# Mutating a minibinder against a protein arginine phosphatase

The target was a low molecular weight protein arginine phosphatase from a Vallitaleaceae bacterium, and the starting design was a helical minibinder of 90 residues.

Target sequence: MKKIIFVCTGNTCRSPMAEKLGQMMAQEKKLKVLILSRGLSVSIEESAHERAIFAMKTYGLDLLTHRSTQFKNSDCSGKPLILAMTFQHKKALQKRYPEMNDNIFTLKEYAGESGDVSDPFGRSQAVYDQCAQEMSALLVKIFDKLQEELV

Starting binder sequence: GEKEIEKLIKESEKYVKENPKDPLVKELKYVIAALRFLLEDIRKGENDFEPYKKMALEIQKVVKKKGSKEMKKLVKEAVKLLDKYVKLAQ

The predicted pose of the binder on its target:
């Protein structure tokens, strides 16, 4: 089974939203993929940020049960596709897990674009909603690509 | 003003506390969150409140079908308040 892991720093804002949006799209396209999210710096288990939960509710998605989870070496098992929110996240992953270099991309890079997904932390609800909208558009491109590859 | 928002938050929180078994308490909590975010954003000088109104309207649809009389009243008041602030921000 194909495994996809979205990664940001705290696993409370961007990557949990990407996980839920991706799970929705995989289900809609009937793709057999396991979709997870992780953080690079998770000291304690936390719920997703309240504004991220609010943003996902507008998509009809429930983020209330999310618990932030540290990215660990065991997550590399099976050589998952790792989609980092930013270039800095990608470089940190590549440095720590050099054997995964060919499986680590930024979200935008894998969608055929350049740049980073903006960090909504500490910003208004509109910024969270815009972030969710941006990731949703990128994920449409990504899952169309994956659907063709998984035929 | 802001005191109207605070009063409605308090009234809605009281309903949640007094009716823990109401199956729509989860939905009302999103309306409370919308009002809290409205208040926070007003204090920060933000002016985009449309997401809060949209959320409350969606919840009102569910509450109109299955909500208690008091919950319907609380959500209706929230929608009116959110609409007011959306229009003032235009």
């Amino acid at each position: 089974m194909k495994k996809i892991i979205f990664v940001c720093t705290g696993n409370t804002c961007r990557s949990p939203m990407a996980e839920k949006l991706g799970q929705m799209m995989a289900q809609e396209k009937k793709l057999k993929v396991l979709i997870l999210s992780r953080g690079l710096s998770v000291s304690i288990e936390e719920s997703a940020h309240e504004r991220a939960i609010f943003a996902m509710k507008t998509y009809g998605l429930d983020l209330l049960t999310h618990r932030s989870t540290q990215f660990k070496n065991s997550d590399c098992s099976g050589k998952p596709l790792i989609l980092a929110m930013t270039f800095q996240h990608k470089k940190a992953l590549q440095k720590r897990y050099p054997e995964m270099n060919d499986n680590i991309f930024t979200l935008k890079e894998y969608a055929g674009e350049s740049g980073d997904v903006s960090d909504p932390f500490g910003r208004s609800q509109a910024v969270y909603d815009q972030c969710a909208q941006e990731m949703s558009a990128l994920l449409v491109k990504i899952f169309d690509k994956l659907q063709e590859e998984l035929v | 003003g802001e005191k109207e928002i605070e009063k409605l938050i308090k009234e809605s929180e009281k309903y949640v506390k007094e009716n823990p078994k109401d199956p729509l308490v989860k939905e009302l909590k999103y309306v409370i969150a919308a009002l809290r975010f409205l208040l926070e954003d007003i204090r920060k000088g933000e002016n985009d409140f449309e997401p809060y109104k949209k959320m409350a309207l969606e919840i009102q649809k569910v509450v109109k079908k299955k909500g208690s009389k008091e919950m319907k009243k609380l959500v209706k008041e929230a929608v009116k308040l959110l609409d007011k602030y959306v229009k003032l921000a235009q």

The site on the target comprised the helical residues E50, R51, I53, F54, K57, T58 and Q125, along with the loop residues L61 to L64, G122 and S124. It mixed charged side chains with hydrophobic ones, and the binder faced it mainly with helices 2 and 3. All structures and binding effects described here were computed, not measured. Each mutation was made on the running best and compared with it.

## Trial 1: Y30H

Y30H, in binder helix 2, was predicted to weaken binding greatly. In the starting design, Y30 lay against target I53, F54 and K57. The histidine variant could not be placed on the target with confidence, so its contacts were unknown. A smaller, more polar ring may have covered this largely nonpolar surface poorly. The starting design remained the running best.

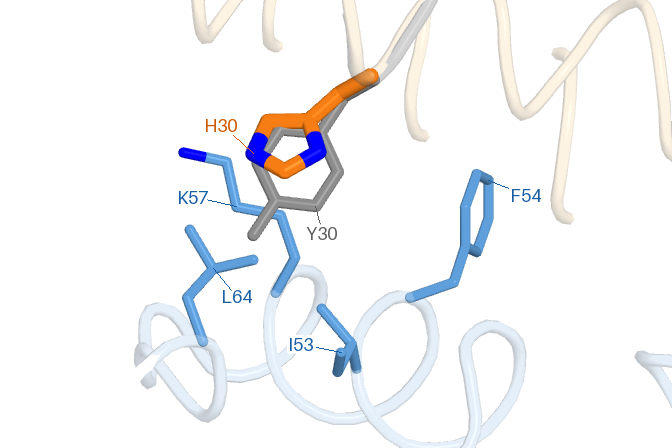
Y30H laid onto the earlier design's pose near target I53, F54, K57 and L64, with the old side chain in gray, the new one in orange and target residues in blue. Each close-up shows one of several predicted models, with close polar atoms joined by dashes; the text goes by what most predictions agree on, which may be fewer bonds.

## Trial 2: A33V

Computed binding went down sharply with A33V. Binder A33, about a turn further along helix 2, had touched target F54, whereas the valine variant yielded no reliable model of the complex. Valine may have fitted badly in this particular arrangement of neighbors, but there were no dependable contacts to confirm that. The mutation was dropped.

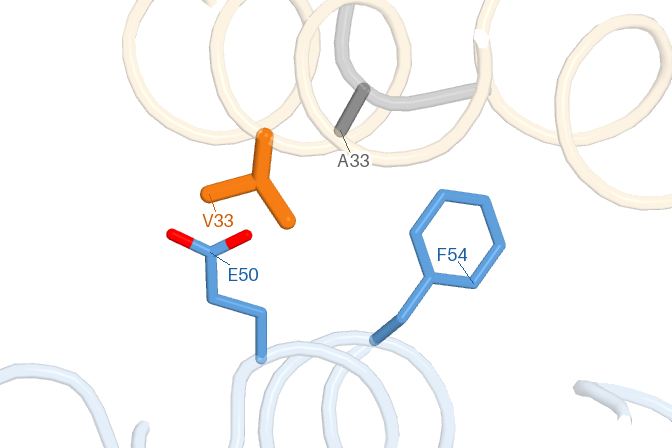
A33V shown with target E50 and F54.

## Trial 3: A34L

A34L also ranked far worse than the starting design. Binder A34 had rested against target F54 from helix 2, and with leucine in its place the binding pose became uncertain. An alanine methyl group lets a helix approach an aromatic ring closely, so the longer side chain plausibly crowded F54 or nearby binder residues. Alanine was retained.

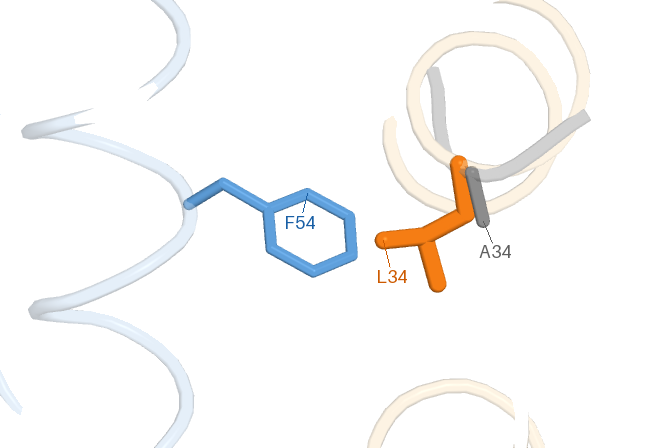
A34L laid onto the earlier design's pose next to target F54.

## Trial 4: F37L

F37L was expected to enhance affinity by a large margin. From binder helix 2, leucine packed against target E50, R51 and F54, just as phenylalanine had. The differences appeared elsewhere: binder K29 and Y30 both reached target L64, and Y30 formed a hydrogen bond with target D62. Meanwhile, binder A33 and A34 lost their packing against target F54, and binder E27 lost its salt bridge to target K57.

This pattern suggested that replacing the rigid ring with a smaller hydrophobic group let the helix settle differently and engage the target loop more closely. The F37L design became the running best.

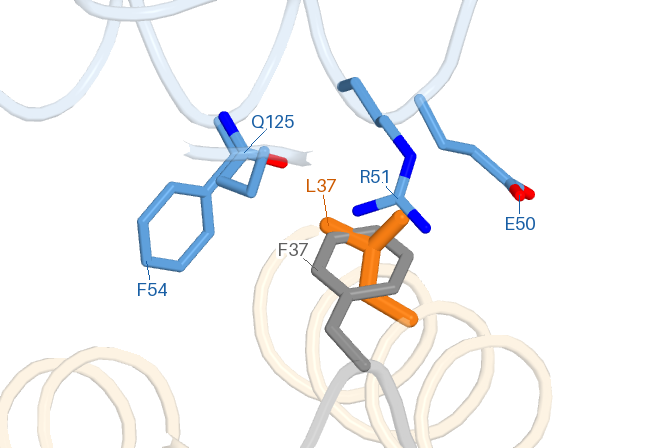
F37L shown with target E50, R51, F54 and Q125.

## Trial 5: G1S

G1S left predicted binding essentially unchanged. Neither glycine nor serine at the binder's N terminus made a persistent contact with the target, consistent with a position outside the interface. The mutation was not carried forward.

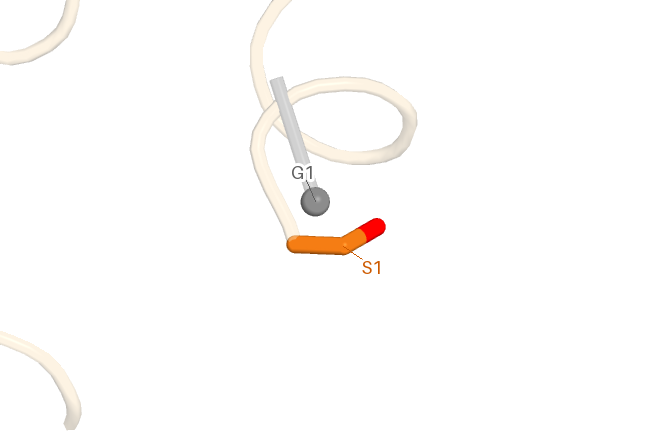
G1S, with no target residue close enough to be drawn.

## Trial 6: E40Y

E40Y was computed to be unfavorable. Binder E40, in helix 2, had formed a salt bridge with target R51, while tyrosine only packed against that arginine. Binder K44 also ceased to lie close to R51, which separated like charges but evidently did not compensate. An aromatic ring can sit well against arginine, yet here the charge pairing seemed to be worth more. Glutamate stayed.

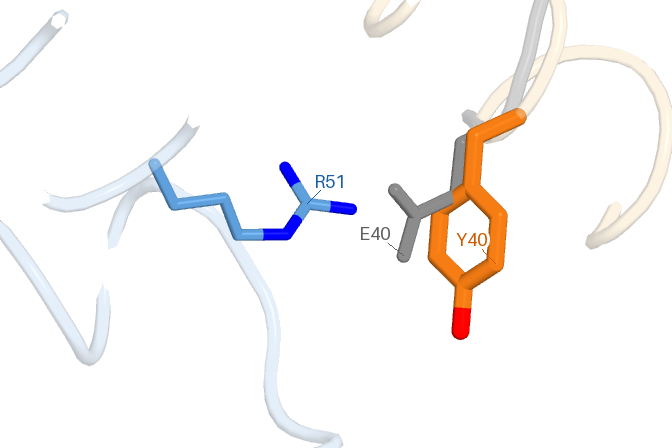
E40Y shown with target R51.

## Trial 7: K44F

Replacing lysine with phenylalanine in K44F was predicted to weaken binding. Binder K44, in helix 2, had placed its positive charge near target R51, an apparent liability. Phenylalanine removed that charge but only grazed target R51 and G122.

The contacts did not explain the decline. One possibility was that the ring stayed exposed with little to pack against, while lysine had helped stabilize the binder's own acidic helix surface. The running best kept K44.

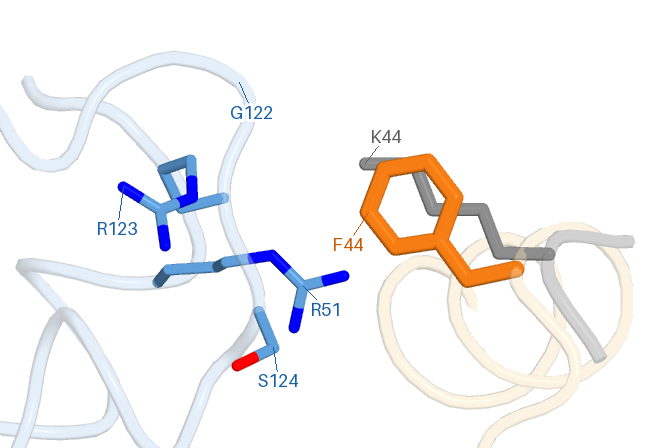
K44F shown with target R51, G122, R123 and S124.

## Trial 8: K29I

K29I ranked better than the running best. Binder K29, in helix 2, had leaned on target L64, and isoleucine preserved that contact. The salt bridge between binder E27 and target K57 also returned. A branched hydrocarbon side chain was probably a more suitable partner for leucine than a flexible, charged lysine, although the restored bridge may have contributed too. The running best became K29I/F37L.

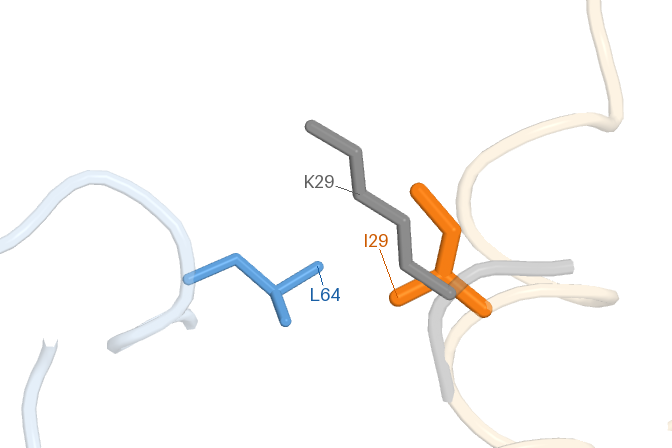
K29I shown with target L64.

## Trial 9: P51L

With P51L, computed binding fell steeply. Binder P51, in helix 3, had packed against target F54, and leucine did so as well, so the contact partner offered no explanation. Proline is compact and restricts the backbone, and it may have set the start of helix 3 in a shape that suited F54. The mutation was discarded.

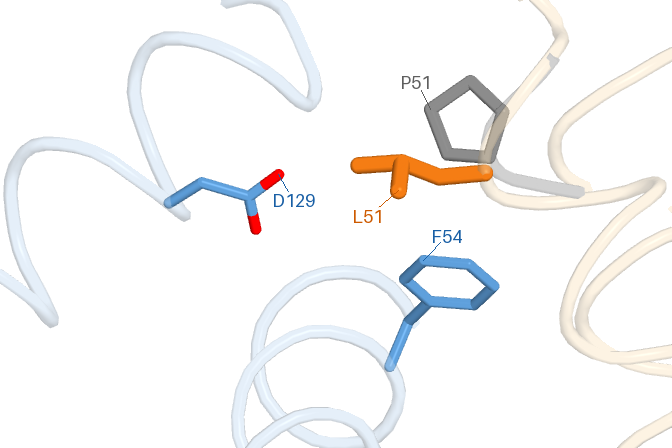
P51L shown with target F54 and D129.

## Trial 10: A33I

A33I was predicted to strengthen binding substantially. In the running best, binder A33 only brushed target E50. Isoleucine extended from helix 2 to pack against both target E50 and I53, while binder R36 gave up its packing against E50 but was joined to it by a salt bridge. The larger side chain appeared to fill available space with hydrophobic surface.

Valine at this position had ranked far worse in trial 2, despite its similar chemistry. That trial preceded F37L and K29I, when A33 still lay against target F54. The shifted interface may have made room for a branched residue, or isoleucine's extra reach may have mattered; the trials did not separate these explanations. The running best became K29I/A33I/F37L.

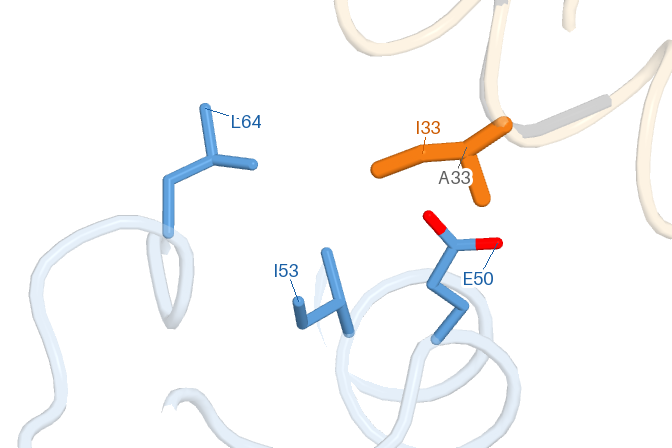
A33I shown with target E50, I53 and L64.

## Trial 11: R36K

The predicted affinity of R36K was about the same as that of the running best. Both arginine and lysine formed a salt bridge from binder helix 2 to target E50. Either positive side chain therefore seemed adequate for this pairing, and R36 was left in place.

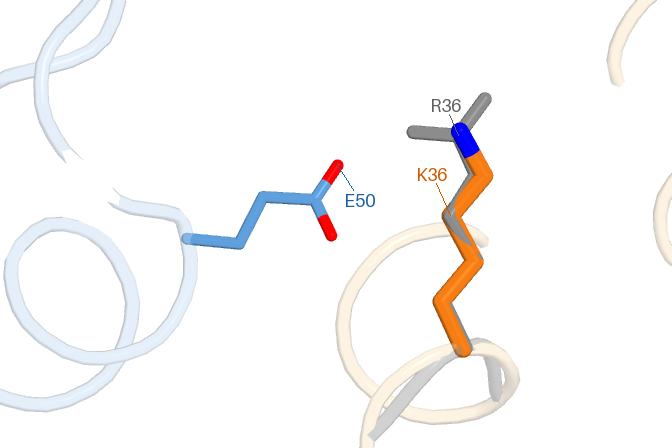
R36K shown with target E50.

## Trial 12: D41Q

D41Q was expected to reduce affinity severely. Binder D41, in helix 2, had held target R51 in a salt bridge, whereas the neutral glutamine scarcely reached it. Hydrogen bonds from binder Y52 to target R51 and from binder Y30 to target D62 disappeared as well.

Losses so far apart suggested that the aspartate helped position R51 and, with it, the wider interface. As with E40Y, removing an acidic partner of R51 was costly in the model. D41 was kept.

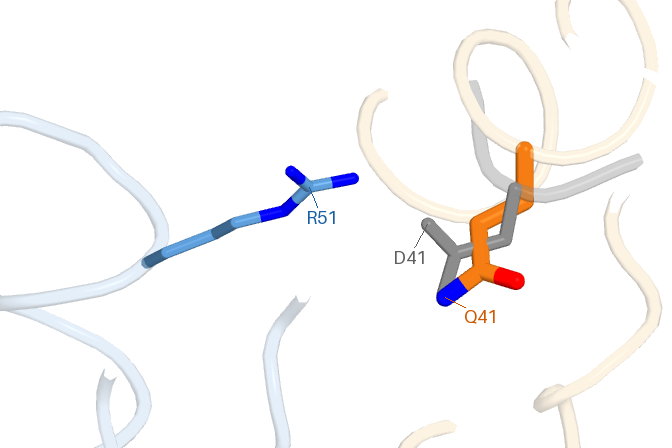
D41Q shown with target R51.

## Trial 13: K26T

K26T made no appreciable difference to computed binding. Binder K26, in helix 2, had formed a salt bridge with target D62 and packed against target L64. The shorter threonine lost the bridge and made only marginal contact with L64, and binder I33 no longer packed against target I53.

The contacts alone would have suggested a decline. The lysine's bridge may have added little because water competes well for charges at the edge of an interface. The running best was unchanged.

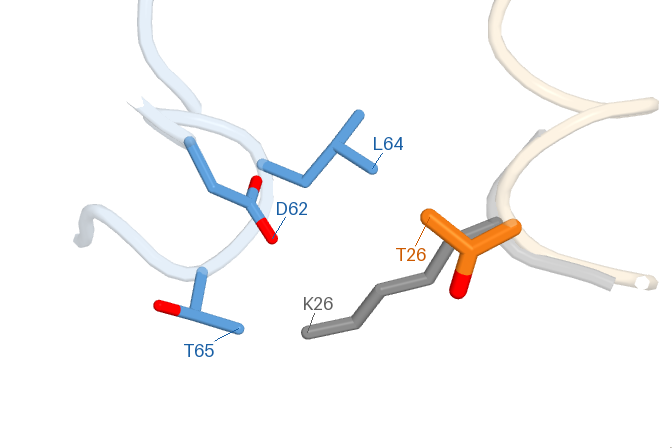
K26T shown with target D62, L64 and T65.

## Trial 14: E27R

The charge reversal E27R ranked about level with the running best. Binder E27, in helix 2, had paired with target K57, while arginine made no lasting contact with the target. The salt bridge thus appeared dispensable, in keeping with the large predicted gain in trial 4, when it was also lost. The mutation was not adopted.

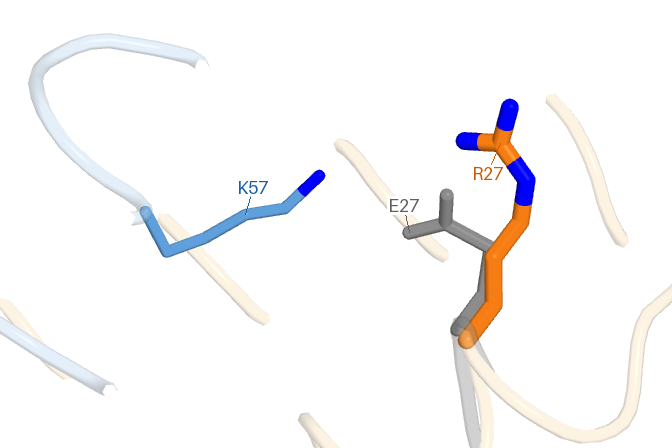
E27R shown with target K57.

## Trial 15: E46L

E46L was computed to be roughly neutral. In the binder loop between helices 2 and 3, glutamate and leucine each made only glancing contact with target S124. Added hydrophobicity presumably had little to work with beside a small polar residue, and E46 remained.

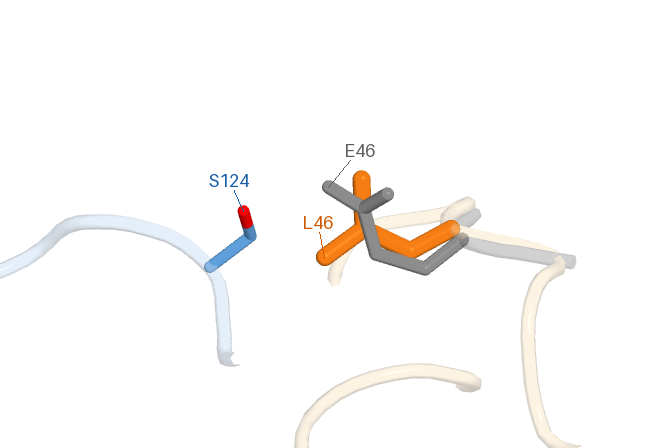
E46L shown with target S124.

## The final design

The best design overall was K29I/A33I/F37L. It ranked far better than the starting design, and its interface was predicted with confidence.

Final binder sequence: GEKEIEKLIKESEKYVKENPKDPLVKELIYVIIALRLLLEDIRKGENDFEPYKKMALEIQKVVKKKGSKEMKKLVKEAVKLLDKYVKLAQ

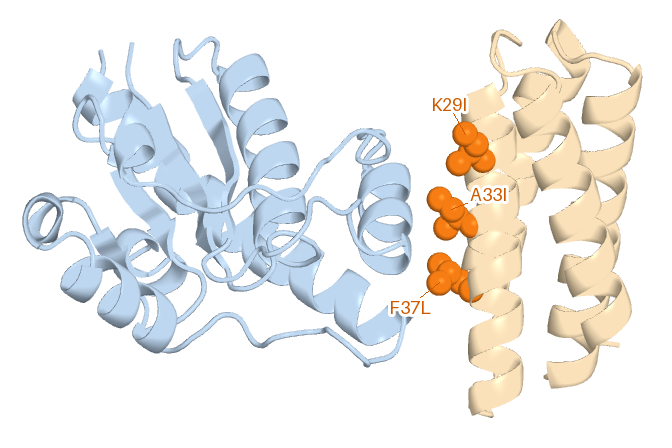
The final complex, with the target in pale blue, the binder in pale orange and the side chains that differ from the start as orange spheres.

## What this target wants from a binder

The predictions favored a hydrophobic stripe along binder helix 2: I29 against target L64, I33 against target E50 and I53, and L37 against target E50, R51 and F54. Fit mattered, since leucine outranked phenylalanine at position 37, and enlarging position 33 helped only as isoleucine in the already mutated design. Tyrosine was preferred to histidine at binder position 30, where it ultimately packed against target I53, K57 and L64 and hydrogen bonded to target D62. From helix 3, binder P51, Y52 and M55 covered target F54, although the last two were never varied.

Among the charged contacts, the predictions most favored acidic partners for target R51: binder E40 and especially D41, supported by the hydrogen bond from binder Y52. Arginine or lysine at binder position 36 suited target E50. The salt bridges from binder K26 and E27 appeared optional, and the substitutions at binder positions 1 and 46 had little effect.

The models argued against removing the acids around target R51, replacing binder P51 with leucine, or putting phenylalanine at binder position 44 to relieve an apparent charge repulsion. Leucine at binder position 34 and valine at 33 were also strongly disfavored, though both were tested only in the starting design.